# Side-chain changes in a nanobody designed against a FlgD Ig-like domain

The target is a FlgD Ig-like domain-containing protein from an unclassified Elusimicrobiota bacterium, and the sequence used may be a single domain of it. The binder is a nanobody of 113 residues, numbered sequentially along the chain.

Target: MAALAILCAGTLRAEGNPVQYLPGMAASGGLPREIITDLTNYPNPFDSRKPGMEGQTLISYMLAKDAKVSVEVYGLLGHRVRSWEFTAGANGGRQGSNLITWDGTNDAGRKVSKGGYLAQIVIETPETTVTAVRKIGVIH

Starting design: QVQLQESGGGLVQPGGSLRLSCAASGTTIKNKPMGWYRQAPGKERELVASIFKQNVTVYAESVEGRFTISRDNVKNTLYLQMNSLKPEDTAMYYCRDMRDGSWGQGTQVTVSS

Folding the sequences together gives this model.
Amino acid sequence: MAALAILCAGTLRAEGNPVQYLPGMAASGGLPREIITDLTNYPNPFDSRKPGMEGQTLISYMLAKDAKVSVEVYGLLGHRVRSWEFTAGANGGRQGSNLITWDGTNDAGRKVSKGGYLAQIVIETPETTVTAVRKIGVIH
Amino acid sequence: QVQLQESGGGLVQPGGSLRLSCAASGTTIKNKPMGWYRQAPGKERELVASIFKQNVTVYAESVEGRFTISRDNVKNTLYLQMNSLKPEDTAMYYCRDMRDGSWGQGTQVTVSS
Repeated sequence: MAALAILCAGTLRAEGNPVQYLPGMAASGGLPREIITDLTNYPNPFDSRKPGMEGQTLISYMLAKDAKVSVEVYGLLGHRVRSWEFTAGANGGRQGSNLITWDGTNDAGRKVSKGGYLAQIVIETPETTVTAVRKIGVIH
Repeated sequence: QVQLQESGGGLVQPGGSLRLSCAASGTTIKNKPMGWYRQAPGKERELVASIFKQNVTVYAESVEGRFTISRDNVKNTLYLQMNSLKPEDTAMYYCRDMRDGSWGQGTQVTVSS
């Protein structure tokens, strides 16, 4: 709900330096100040070798309005393993609830190693750009 | 050719500070995911701090509140400010371009009395 984003001007931080949704312009019509809210993924960690939906993590977030969204996943050794791009108005870039699945595969379709991963999510509108980062764990 | 050159390591007493630098050439670090990693003897290389688009930062729990990653886009240089150093911070520190996979050569940090 748009009112929640006003309350979510706070940050997610690690080690005294926050991991946060970068500030966007307040949405017109009294909507939340942040364009992205409720960013999470579950399960986290996830076991990518399990069959079906149990072998996936569901990345979910709310957008205050339609936006272009780019998601890039990096391994702890700094290699980009997977990416997605979503156009404004389509799933992944739609005002309201969005859900993206990751089955723990790289862009070539091969399972990634167990370990920690960092997902960079970039949200772009004509007015603003916001970046968020989410830690994702892969177990086997 | 992408080259990453670390500097600023050295010997320091516990509680001291160091600032590591990573000068990049052959690539532009602006808006790229960049990271500092470390490897202590007999241990796996681990991520210490990373900086993403719009300078969103992520830190290892073990360096919470003590280390700060930053970059200077004019000088094309990545930094790691390390404060309140502890013996367990002793390691070879590496700069990495996380998108393209390039590594620097490393700079040694030794924290000992």

The starting design rests its CDR2 on the target's strands. Binder Phe52 lies against target Tyr74, Leu118, Gln120 and Val133, and binder Gln54 hydrogen bonds to target Thr129 and Thr131. From CDR1, Pro33 also meets target Tyr74. Framework Tyr37 and CDR3 Arg96 hold the target loop spanning Leu76 to Gly78, while CDR3 Arg99 forms a salt bridge with target Glu72.

All structures and effects come from computational predictions, and none is measured. Each mutant changes the binder and is compared with the template, the best design up to that point.

## The flanks and center of CDR2

Changing valine 56 to isoleucine together with tyrosine 59 to methionine is predicted to hurt binding. In the template, binder Val56 sits against target Thr131 and Val133, while Tyr59 only grazes target Lys135. The mutant cannot be placed reliably, so its contacts are unknown. The larger isoleucine may crowd the strand, but the two effects cannot be separated.

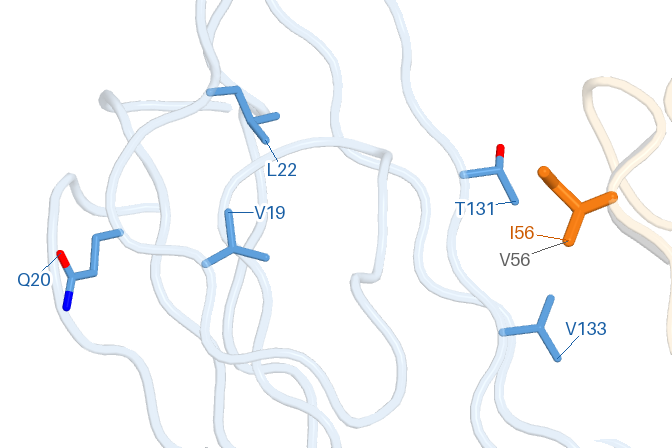
Valine 56 to isoleucine near target Thr131 and Val133, with the old side chain in gray, the new one in orange and target residues in blue. Throughout, dashed lines are the polar contacts of just the one model drawn; the description keeps to bonds found in a majority of the models.

The next mutant changes threonine 57 to arginine, which is computed to be roughly neutral for binding. Neither residue keeps a consistent contact with the target, so the added length and charge appear to find no partner. The template is unchanged.

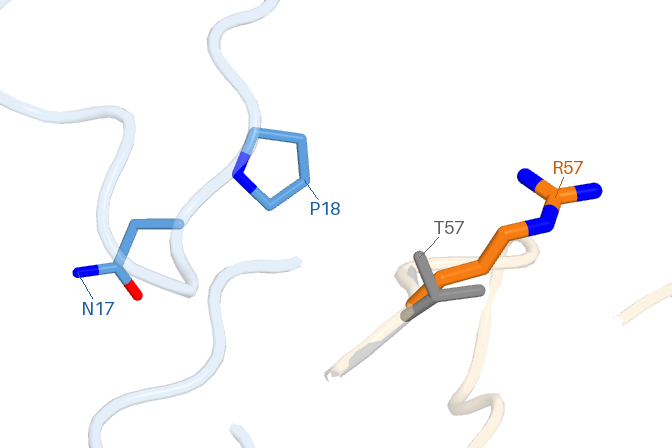
Threonine 57 to arginine, with target Asn17 and Pro18.

Carrying phenylalanine 52 to tyrosine and threonine 57 to aspartate, the binder is expected to attach less firmly. Phe52 occupies a largely hydrophobic patch formed by target Tyr74, Leu118, Gln120 and Val133, whereas Thr57 has no lasting partner. The mutant's position on the target is uncertain. Burying a hydroxyl in that patch could be costly, although the new negative charge may also contribute.

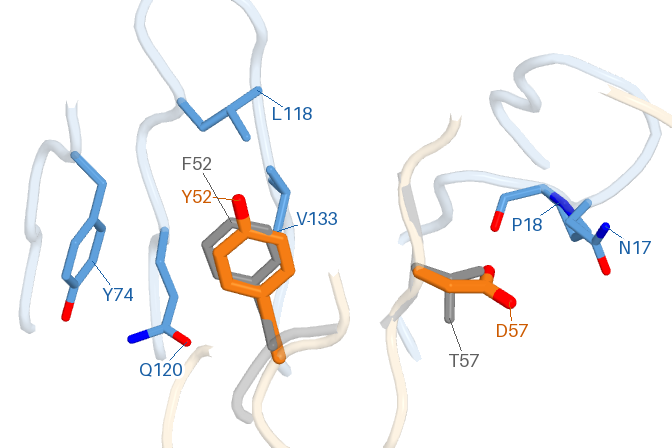
Phenylalanine 52 to tyrosine and threonine 57 to aspartate, overlaid on the template's pose, with target Asn17, Pro18, Tyr74, Leu118, Gln120 and Val133.

When serine 50 to methionine is modeled, the complex is stabilized. Serine hardly reaches target Leu118, but methionine lies against both Leu118 and Leu76, and its flexible nonpolar chain probably fills space between them. The binder also shifts: its Tyr37 gains a hydrogen bond to the backbone of target Leu77, and its Val58 leaves target Val133. This mutant becomes the template.

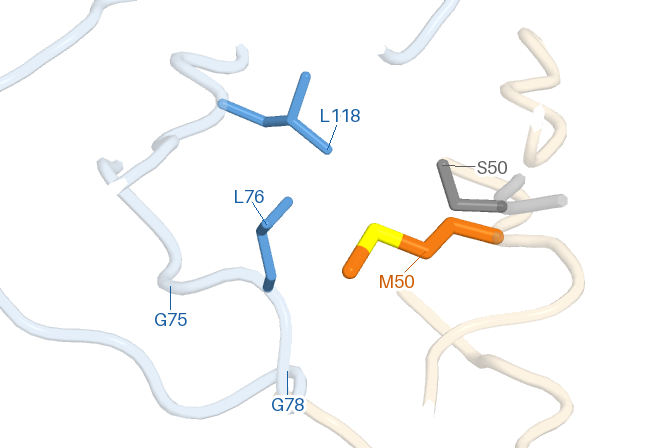
Serine 50 to methionine, with target Gly75, Leu76, Gly78 and Leu118.

The tyrosine 59 to leucine change seems to weaken predicted binding. Neither side chain touches the target consistently, so the contacts do not explain the loss.

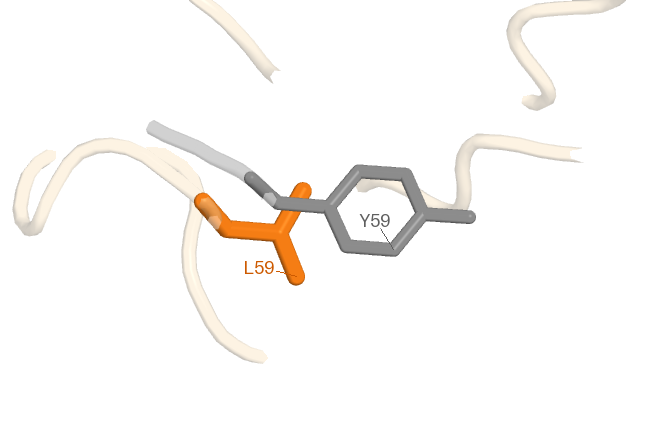
Tyrosine 59 to leucine, with no target residue close enough to be drawn.

## CDR3 and CDR1 along target Glu72 to Gly78

For arginine 99 to asparagine, the prediction is strong destabilization. Binder Arg99 pairs with target Glu72, despite lying close to the like charge of target Arg80. Asparagine is shorter and uncharged and cannot form that salt bridge, and the mutant has no dependable placement. The attraction to Glu72 apparently outweighs any repulsion from Arg80.

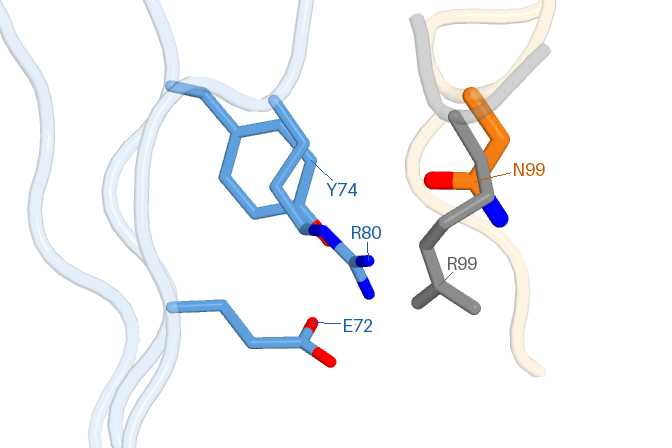
Arginine 99 to asparagine, with target Glu72, Tyr74 and Arg80.

With proline 33 changed to serine, the binder is predicted to hold the target less firmly. The proline ring rests on target Tyr74, and a small polar serine would probably cover less of that aromatic surface. The mutant's arrangement is too uncertain to confirm this.

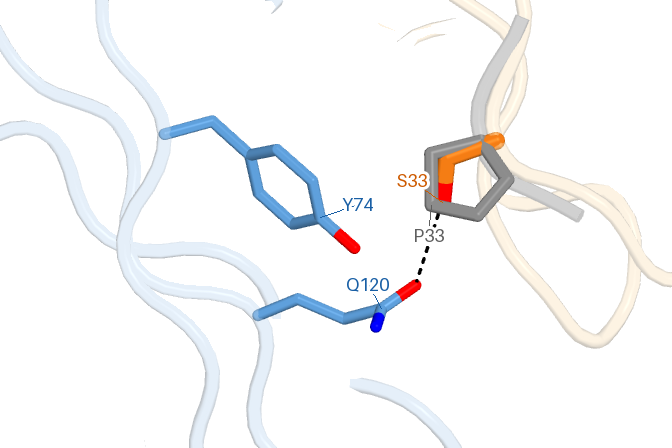
Proline 33 to serine, with target Tyr74 and Gln120.

When tyrosine 59 to leucine is combined with arginine 96 to tyrosine, the modeled complex is destabilized. Binder Arg96 touches target Leu77 and hydrogen bonds to its backbone, Tyr59 has no regular contact, and the mutant yields no trustworthy structure. Since Leu59 is unfavorable alone, the result says little about tyrosine at 96.

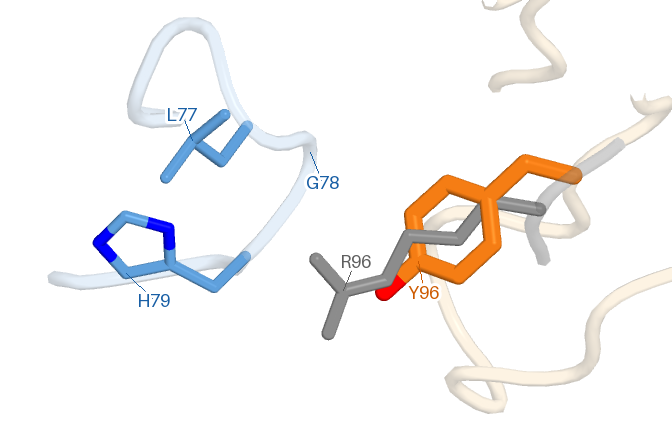
Arginine 96 to tyrosine, with target Leu77, Gly78 and His79.

Changing methionine 98 and arginine 99 both to asparagine is predicted to hurt greatly. The pair removes the methionine that covers target Tyr74 and Gly78, along with the salt bridge to target Glu72, and the binder's placement becomes unclear. Asn99 alone causes a large loss, so the cost of Asn98 is unknown.

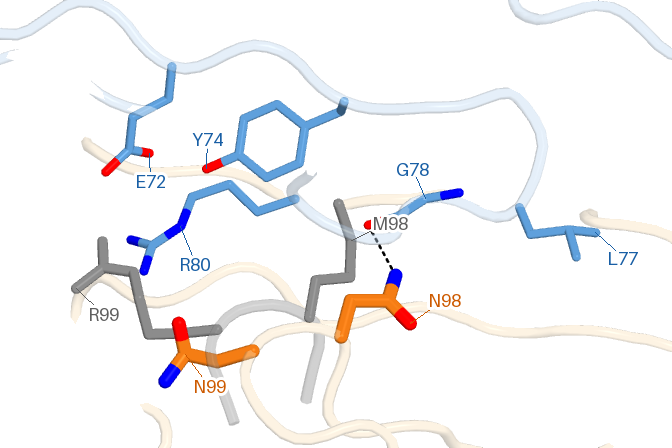
Methionine 98 and arginine 99 to asparagine, with target Glu72, Tyr74, Leu77, Gly78 and Arg80.

## The tip of CDR2

Glutamine 54 to tyrosine is computed to be strongly destabilizing. Binder Gln54 lies along target Thr129, Val130 and Thr131, hydrogen bonding to the backbone of both threonines and to the Thr131 side chain. The mutant cannot be positioned with confidence. A rigid ring likely suits this exposed strand edge less well than a slender, flexible amide.

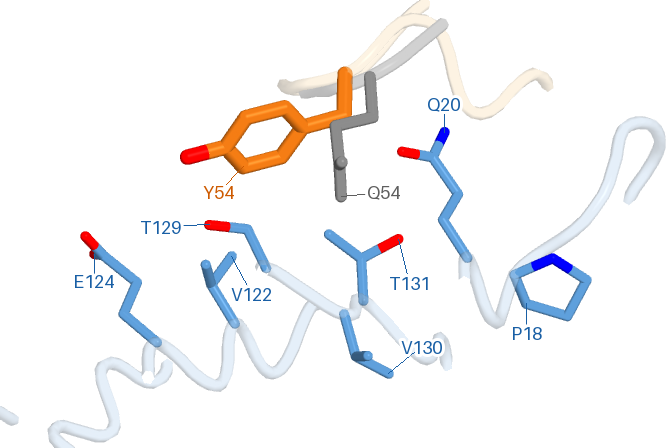
Glutamine 54 to tyrosine, with target Val122, Thr129, Val130 and Thr131.

Carrying lysine 53 to glutamine, the binder is expected to attach much more firmly. Both residues hydrogen bond through their backbone to target Gln120 and rest against target Val122, so the contacts do not account for the gain. One possibility is that a neutral amide is easier than a charged amine to shield from water beside the valine. This mutant becomes the template.

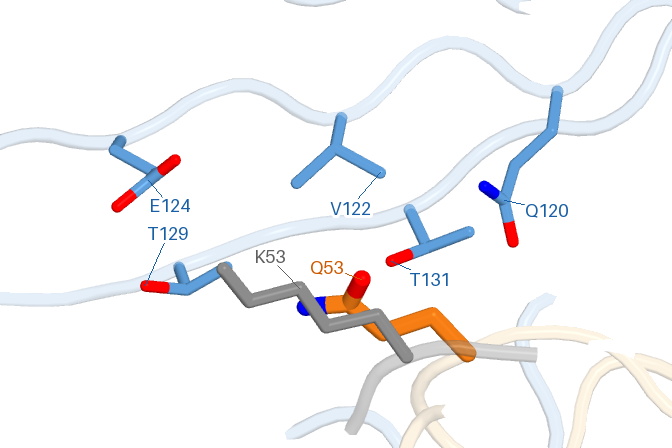
Lysine 53 to glutamine, with target Gln120, Val122, Glu124, Thr129 and Thr131.

## CDR1 and CDR3 on either side of target Tyr74

When proline 33 to glutamate and arginine 96 to leucine are modeled together, the complex is stabilized. Glu33 keeps the contact with target Tyr74 and also reaches target Gln120, forming a hydrogen bond, though it sits near the like charge of target Glu72. Leu96 retains the contact with target Gly78 but gives up arginine's hydrogen bond to the Leu77 backbone.

Elsewhere, binder Gln53 gains contact with target Gln120, binder Tyr37 loses its bond to the Leu77 backbone, and binder Gln54 loses its bonds to the backbone of target Thr129 and Thr131. The net gain suggests that those bonds are not all essential. Neither change can be credited alone, and both enter the template.

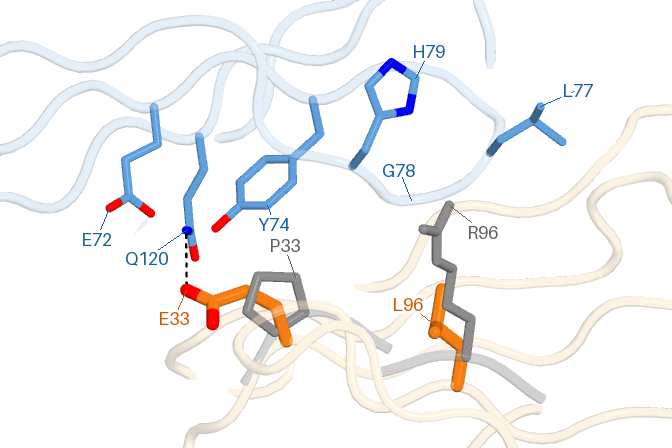
Proline 33 to glutamate and arginine 96 to leucine, with target Glu72, Tyr74, Leu77, Gly78, His79 and Gln120.

## CDR2 around target Leu118 and the N-terminal loop

The phenylalanine 52 to asparagine change seems to hurt predicted binding badly. It puts a small polar amide where a ring spans target Tyr74, Leu118, Gln120 and Val133, and no reliable arrangement emerges. The patch probably needs a larger nonpolar partner.

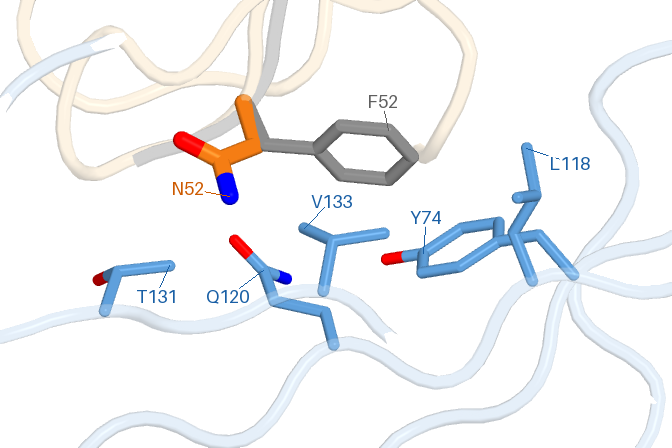
Phenylalanine 52 to asparagine, overlaid on the template's pose, with target Tyr74, Leu118, Gln120, Thr131 and Val133.

Valine 58 to phenylalanine is approximately neutral in the prediction. In this template, binder Val58 touches target Leu12, Ala14 and Leu118. Phenylalanine keeps only Leu118, and binder Glu64 loses its contact with target Arg13. The contacts with this target loop may therefore contribute little, and Val58 is retained.

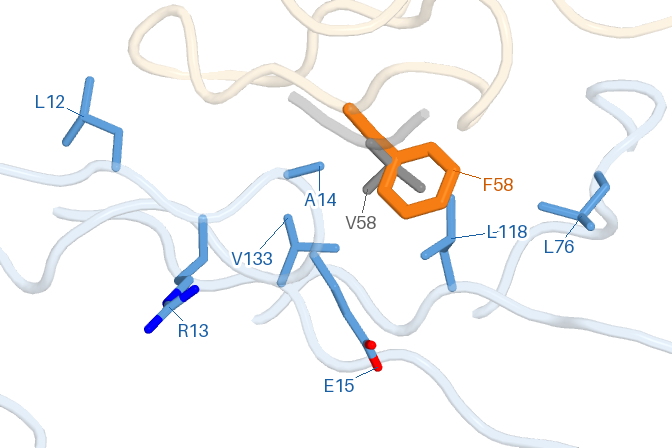
Valine 58 to phenylalanine, with target Leu12, Arg13, Ala14, Glu15, Leu76 and Leu118.

With phenylalanine 52 changed to leucine, the binder is predicted to attach far less firmly. Leucine loses target Tyr74 and only brushes Leu118, Gln120 and Val133. Neighboring contacts go too, as binder Met50 leaves target Leu76 and Leu118, and binder Val58 leaves Leu118. Hydrophobicity alone appears insufficient, and the ring's size and flat shape may seat the surrounding residues.

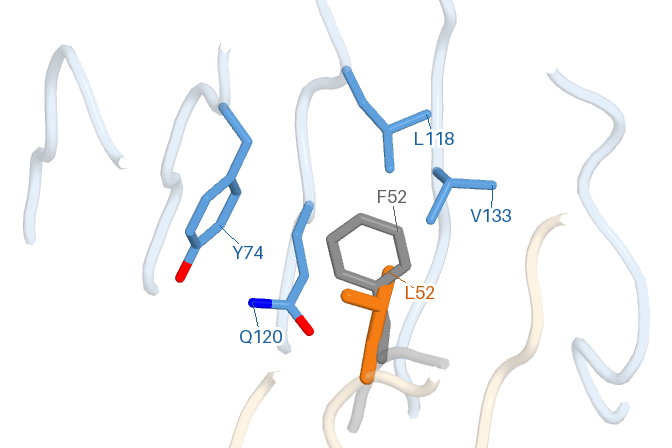
Phenylalanine 52 to leucine, with target Tyr74, Leu118, Gln120 and Val133.

When methionine 50 to phenylalanine is modeled with arginine 99 to leucine, the complex is greatly destabilized. A rigid ring replaces the flexible chain between target Leu76 and Leu118, the salt bridge to target Glu72 can no longer form, and the binder's position is unresolved. Judging from Asn99, loss of the arginine could be enough to explain this, which leaves the effect of Phe50 open.

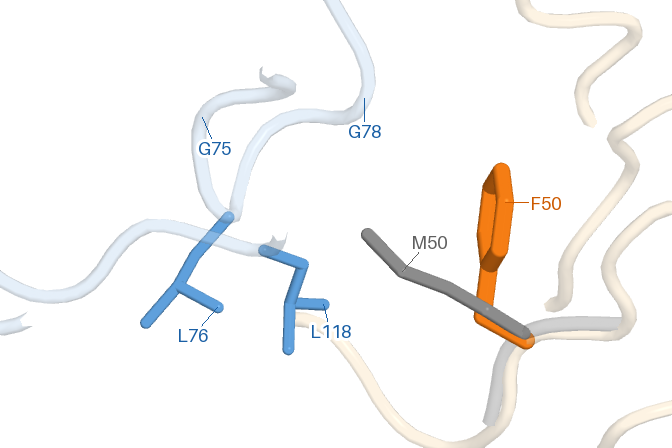
Methionine 50 to phenylalanine, overlaid on the template's pose, with target Gly75, Leu76, Gly78 and Leu118.

The tyrosine 59 to tryptophan change seems to do little to predicted binding. Tyrosine only skims target Leu12 and Arg13, whereas tryptophan lies against Arg13, Ala14 and Glu15 and forms a backbone-to-backbone hydrogen bond with Arg13. As at position 58, contact with this loop appears to count for little, and the template keeps Tyr59.

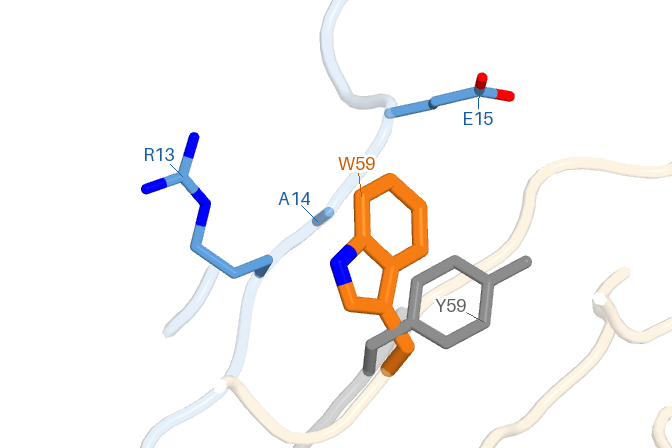
Tyrosine 59 to tryptophan, with target Arg13, Ala14 and Glu15.

## The final interface

The best design carries serine 50 to methionine, lysine 53 to glutamine, proline 33 to glutamate and arginine 96 to leucine. Its interface is modeled with confidence, and its predicted binding is far better than that of the starting design.

Final design: QVQLQESGGGLVQPGGSLRLSCAASGTTIKNKEMGWYRQAPGKERELVAMIFQQNVTVYAESVEGRFTISRDNVKNTLYLQMNSLKPEDTAMYYCLDMRDGSWGQGTQVTVSS

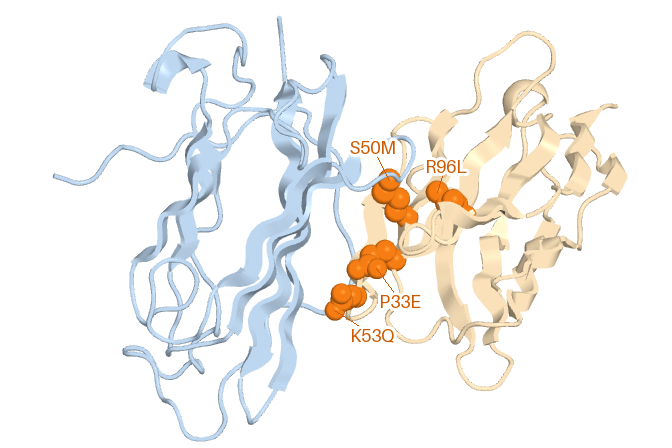
The whole final complex, with the target in pale blue, the binder in pale orange and side chains that differ from the start as orange spheres.

The predictions favor a binder that covers the target's hydrophobic patch at Tyr74, Leu76, Leu118 and Val133, with phenylalanine at binder position 52 and methionine at 50. Around this core, they favor glutamine at 53 beside target Val122, glutamine at 54 along target Thr129 to Thr131, and arginine at 99 opposite target Glu72. Glutamate at 33, reaching target Gln120, and leucine at 96, over target Gly78, are supported only as a pair. Binder Tyr37, Val56 and Met98 also make contacts, but none is tested alone.

The predictions disfavor smaller side chains at 52, whether polar or aliphatic, as well as tyrosine at 54, serine at 33 and loss of the arginine at 99. Position 59 tolerates either aromatic residue tested but fares worse with leucine. Larger side chains at 57 to 59, toward the target's N-terminal loop, bring no clear predicted gain.